Q: What chemical problem does a binder face on this animal 2-iminobutanoate/2-iminopropanoate deaminase?

A: The site combines helices and loops, with charged and polar side chains lying among exposed hydrophobic ones. A binder has to cover the greasy patches while replacing the hydrogen bonds that polar groups lose when water is pushed aside. All structures and binding outcomes here are predicted from modelled complexes, and none is measured.

Q: The target sequence is: MSNTVVRRIIQSSFAPAAIGPYSQAVLVDKTLYISGQLGLDTQTGSLVPGGVEAEAKKALDNMGHILEAAGISYKNVVKTTVLLADIGDFGKVNEIYRQYFTENFPARAAYQVAALPRAGRVEIEAVAVVGTIEEQ

The starting antibody Fv, numbered sequentially along each chain, is: VH: QVQLVQSGAEVKKPGASVKVSCKASGYTASFGTINWVRQAPGQGLEWMGWIFRKNGSTNYAQKVQGRVTMTADTSTSTAYMDLRSLRSDDTAVYYCARLGGEILPTGMYVWGQGTTVTVSS VL: DIVMTQTPLSLSVTPGQPASISCKSSQSLVQYGGVIFLYWYLQKPGQPPQLLIYKVSNRASGVPDRFSGSGSGTDFTLKISRVEAEDVGIYYCMQGDKGPETFGQGTKVEIK

What happens with VH F52L, VH G101W and VL E101N together?

A: The design is predicted to bind worse than the start. It removes an aromatic ring from CDR-H2, puts a bulky one in CDR-H3 and takes a negative charge out of CDR-L3. Neither complex is modelled reliably, and no single swap can be blamed.

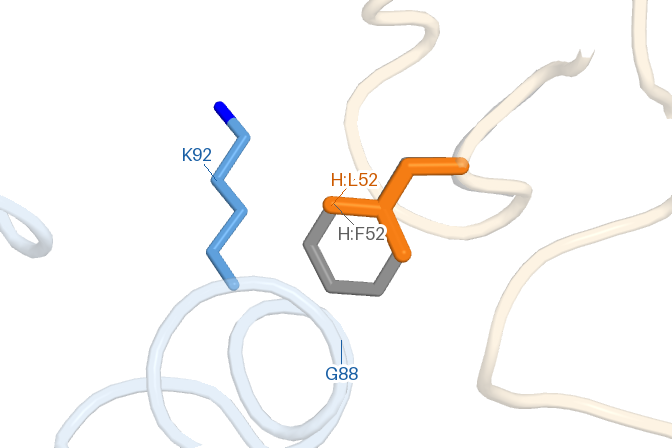
VH F52L near target G88 and K92, with the old binder laid onto the new pose, the old side chain gray, the new one orange and target residues blue. Here and below, any dashes link polar atoms that lie close in one sampled model; a bond that most other predictions lack is treated as absent in the text.

Q: What about VH S57Y alone?

A: Computed binding goes down. A small hydroxyl side chain in CDR-H2 becomes a large phenol, but the binder's placement is too uncertain to say what either touches.

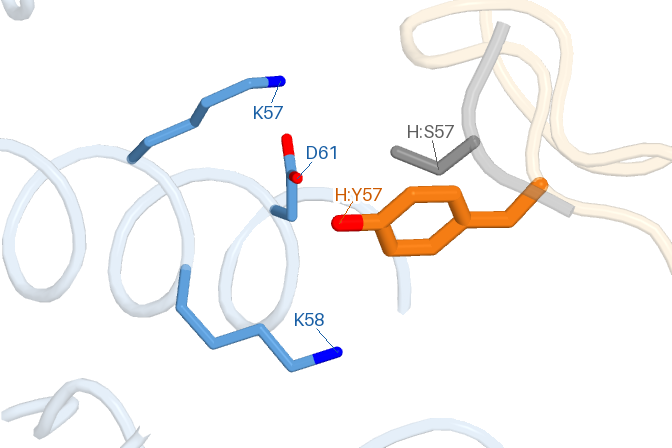
VH S57Y with target K57, K58 and D61.

Q: And VL K55V, in CDR-L2?

A: It comes out behind the start in the prediction. A flexible, positive side chain gives way to a short, branched hydrophobe, with no dependable contacts to explain the loss.

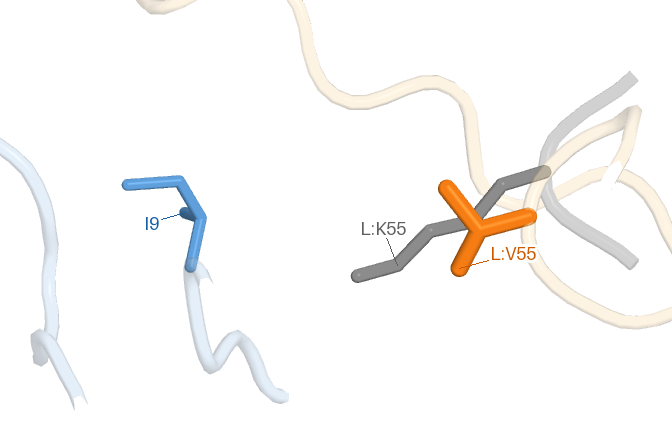
VL K55V beside target I9.

Q: How does VH G32R fare?

A: Predicted binding is weaker. Arginine adds bulk and charge to CDR-H1 and removes glycine's backbone freedom. Any of these might matter, but the docking remains unsettled.

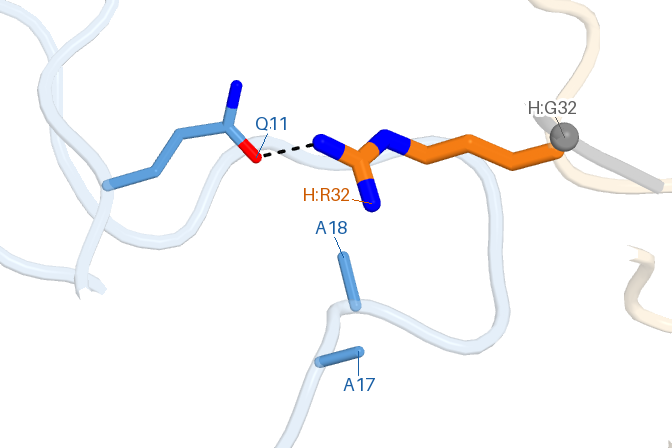
VH G32R near target Q11, A17 and A18, with the old binder overlaid on the new pose.

Q: What does VH F52Y do?

A: It lowers computed binding. This swap keeps the CDR-H2 ring and adds only a hydroxyl, and without a trustworthy pose the reason for its cost is unclear.

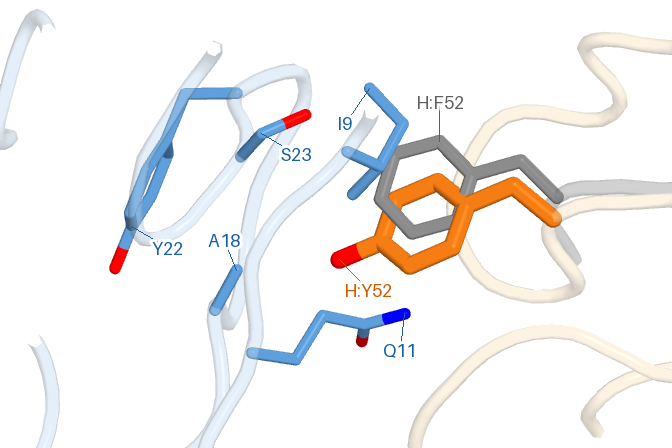
VH F52Y near target I9, Q11, A18, Y22 and S23, with the old binder superposed on the new pose.

Q: Turning to CDR-H3, what about VH L104R?

A: That design is predicted to bind worse, so the start remains the incumbent. A hydrophobic side chain becomes a cation, though neither can be assigned a target partner.

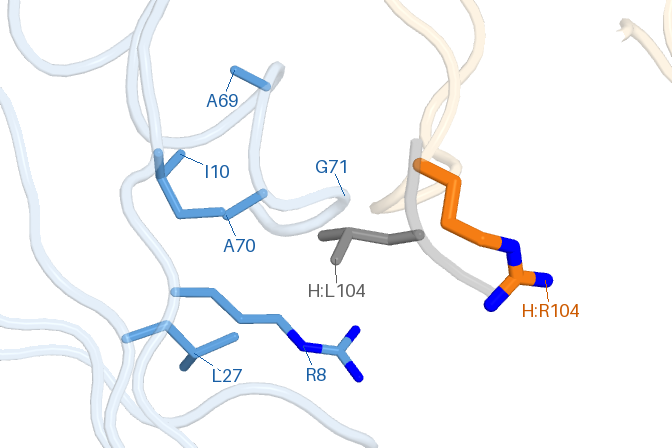
VH L104R with target R8, I10, L27 and A69 to G71.

Q: Suppose VH F52N is combined with VL Q31F and VL Y32L?

A: The combination falls behind in the prediction. CDR-H2 trades its ring for a polar amide while CDR-L1 becomes more hydrophobic. The uncertain models cannot separate these effects.

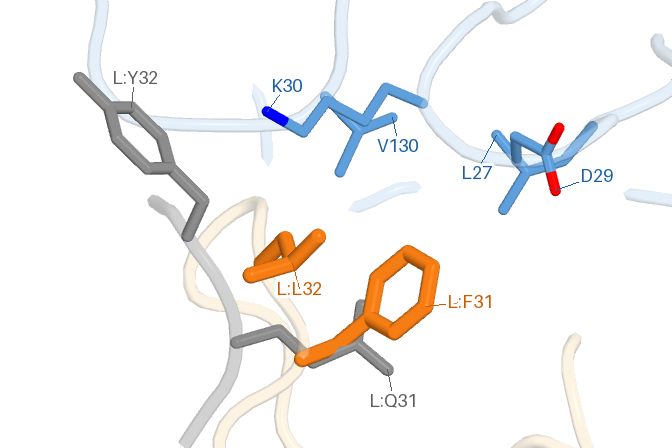
VL Y32L and Q31F near target L27, D29, K30 and V130, with the old binder laid onto the new pose.

Q: And VH T33N with VH L104D and VH M108D?

A: Computed binding drops. CDR-H1 exchanges a hydroxyl for an amide, and two CDR-H3 hydrophobes become acids. Carboxylates are costly to bury without partners, but no reliable structure shows whether that happens here.

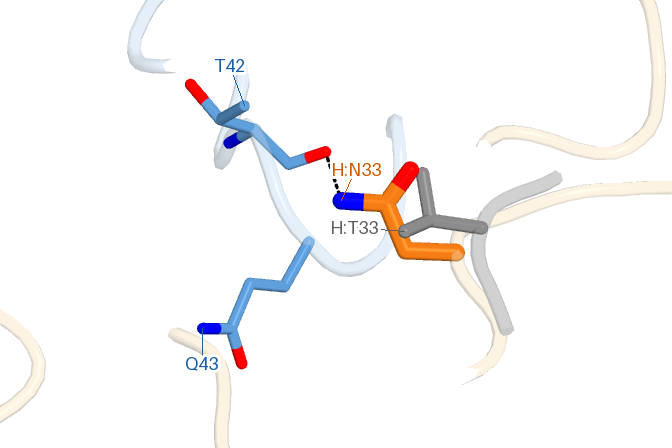
VH T33N near target T42 and Q43, with the old binder overlaid on the new pose.

Q: What about VH L104P?

A: It is predicted to bind worse than the start. Proline restricts the CDR-H3 backbone, yet arginine also loses here, so giving up leucine may be the shared cost. There is no settled pose to check that against.

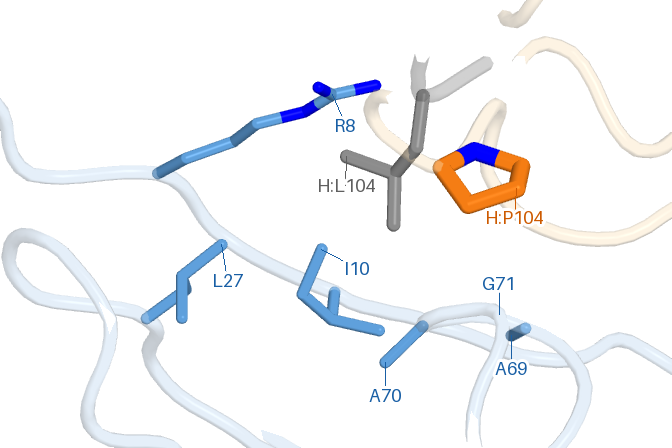
VH L104P with target R8, I10, L27 and A69 to G71.

Q: How does VH N55S compare?

A: It comes out far ahead in the prediction and becomes the incumbent. With asparagine the binder has no well-defined placement. With serine, this CDR-H2 position hydrogen bonds to D61 on a target helix. A hydroxyl is a good donor to a carboxylate, and the shorter side chain plausibly lets the loop settle against the helix. The gain may therefore reflect the seating of the whole interface.

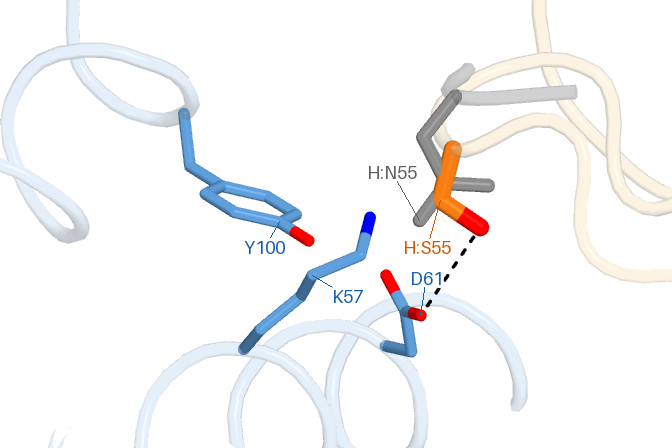
VH N55S with target K57, D61 and Y100.

Q: On that background, what does VH T28L do?

A: Computed binding goes up sharply, and the swap is carried forward. In CDR-H1, threonine only grazes target G71, whereas leucine rests against I72 in the same target loop. The longer, nonpolar side chain probably shields that isoleucine from water. The design gains even though VH R98 loses its packing against target E68.

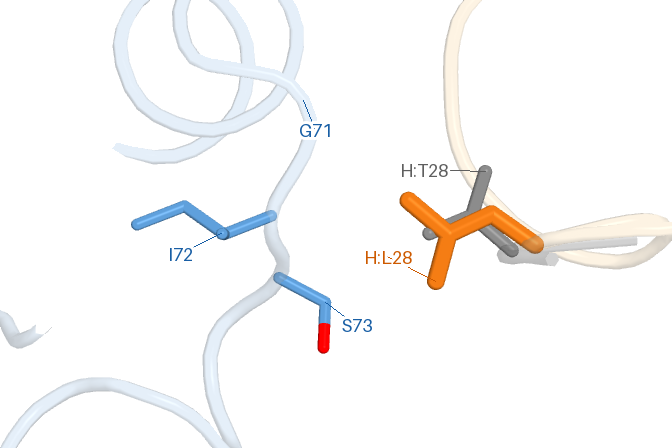
VH T28L with target G71, I72 and S73.

Q: And VH G101S?

A: Predicted binding is about level, so the incumbent keeps its glycine. That CDR-H3 residue just brushes target A69, while serine lies against target F14. The added contact brings no clear benefit, perhaps because a small polar group offers little to an aromatic ring.

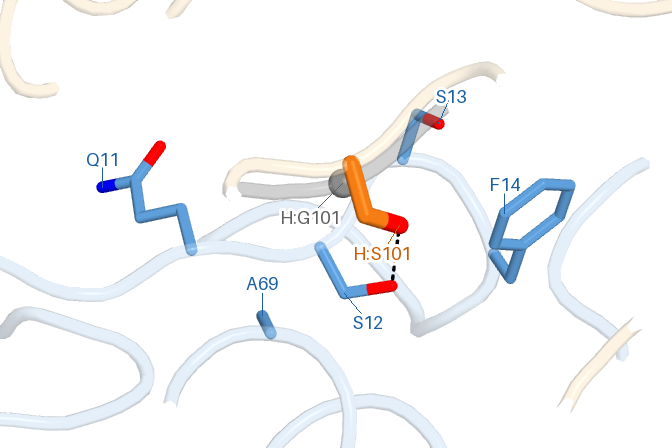
VH G101S with target Q11 to F14 and A69.

Q: What happens when VH L99Y, VL Y32S and VL P100L come together?

A: The design is predicted to bind better, and all three swaps enter the incumbent. In CDR-H3, VH L99 hardly reaches target F14, but tyrosine packs against it, ring meeting ring. In CDR-L3, leucine at VL 100 turns proline's glancing touch on target Q43 into fuller packing.

CDR-L1 makes a trade: VL Y32 lies across target I19, G20 and P21, whereas serine hydrogen bonds to the backbone of target A18. The unchanged VL G99 also gains a backbone-to-backbone hydrogen bond with target S13. A closer fit to these target loops is a reasonable explanation, but the credit belongs to the set.

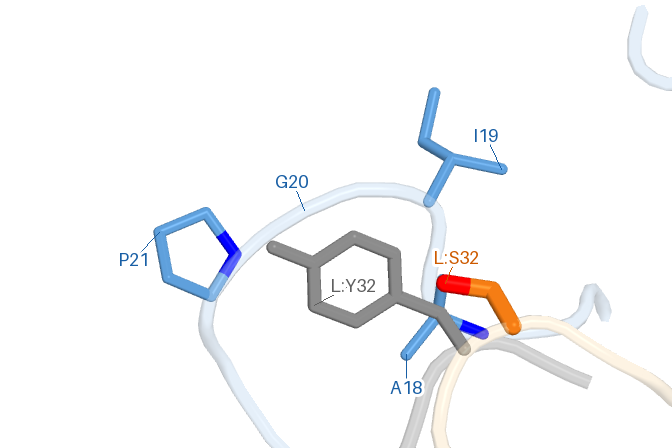
VL Y32S with target A18, I19, G20 and P21.

Q: What about VH T33S, VH S57G and VL G99Q?

A: This design comes out behind in the prediction, and none of its swaps is kept. In CDR-L3, glutamine at VL 99 preserves the backbone bond to target S13, packs against target F14 and T42, and hydrogen bonds to T42 and the F14 backbone.

Meanwhile, serine at VH 33 in CDR-H1 retains the hydrogen bonds to target E68 but, lacking threonine's methyl, loses the packing on F14. Glycine at VH 57 in CDR-H2 gives up the hydrogen bond to target D61 and makes no lasting contact. The VH losses may outweigh the VL additions, although glutamine could carry a cost of its own.

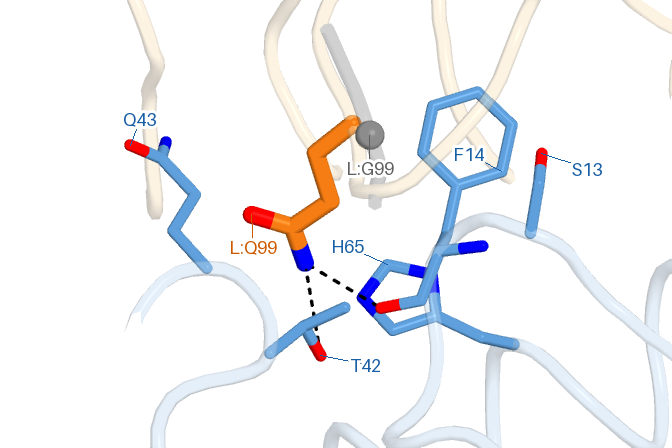
VL G99Q with target S13, F14, T42, Q43 and H65.

Q: And VH I103T?

A: Computed binding is essentially unchanged, and the incumbent stays. This CDR-H3 isoleucine only skims target A70 and G71, and threonine has no persistent contact, so there seems to be little to lose.

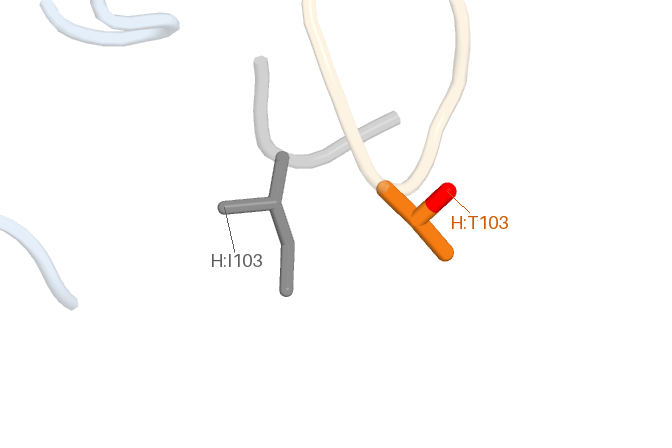
VH I103T, with no target residue near enough to draw.

Q: Which design stands highest overall?

A: The one carrying VH T28L, N55S and L99Y with VL Y32S and P100L. It is predicted to bind far better than the start, and its interface is modelled with confidence.

Its sequence is: VH: QVQLVQSGAEVKKPGASVKVSCKASGYLASFGTINWVRQAPGQGLEWMGWIFRKSGSTNYAQKVQGRVTMTADTSTSTAYMDLRSLRSDDTAVYYCARYGGEILPTGMYVWGQGTTVTVSS VL: DIVMTQTPLSLSVTPGQPASISCKSSQSLVQSGGVIFLYWYLQKPGQPPQLLIYKVSNRASGVPDRFSGSGSGTDFTLKISRVEAEDVGIYYCMQGDKGLETFGQGTKVEIK

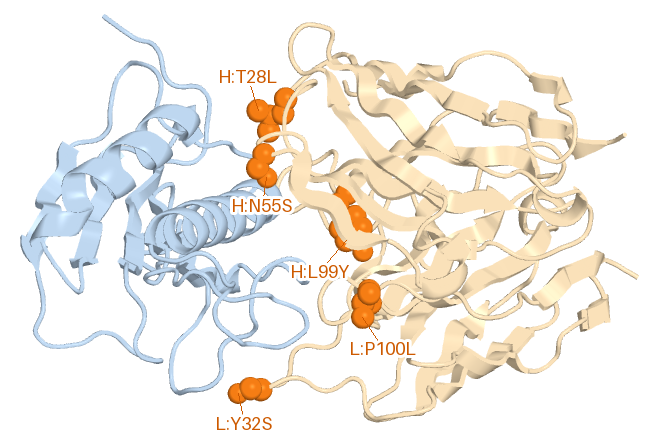
The whole final complex, with the target pale blue, the binder pale orange and side chains that differ from the start as orange spheres.

Q: What does this target want from a binder, then?

A: The predictions favor small hydroxyl side chains facing the target's helical acids: VH S55 and S57 at D61, and VH T33 at E68. Aromatic residues surround these bonds. VH F31 covers target G64, E68, S73 and Y74, VH F52 meets target D61, G64 and H65, and VH W50 and Y99 both lie against target F14.

Nearby, VH L28 supplies a hydrophobe for target I72, VH Y27 bonds to the backbone of target G71, and VH K54 lies along target Y74 and Y100 while bonding to the Q99 backbone. Serine at VH 55 and leucine at VH 28 have the firmest support, since each brings a large predicted gain as a single swap.

From VL, the models favor hydrogen bonds to the target's loops, through S32 to target A18 and the backbones of G96 and G99 to target S13. VL V35 and F37 add nonpolar packing along target Q11 to S13, and VL K98 and L100 rest against target Q43.

The predictions argue against trimming VH T33 and S57 together. They also disfavor replacing VH F52, VH L104 or VL K55 with the residues tried, or adding bulk at VH 32 or 57, though those comparisons lack reliable poses. Extra contacts alone do not ensure better computed binding, so the safer course is to preserve the hydrogen bonds to target D61 and E68 and the packing around target F14 and I72.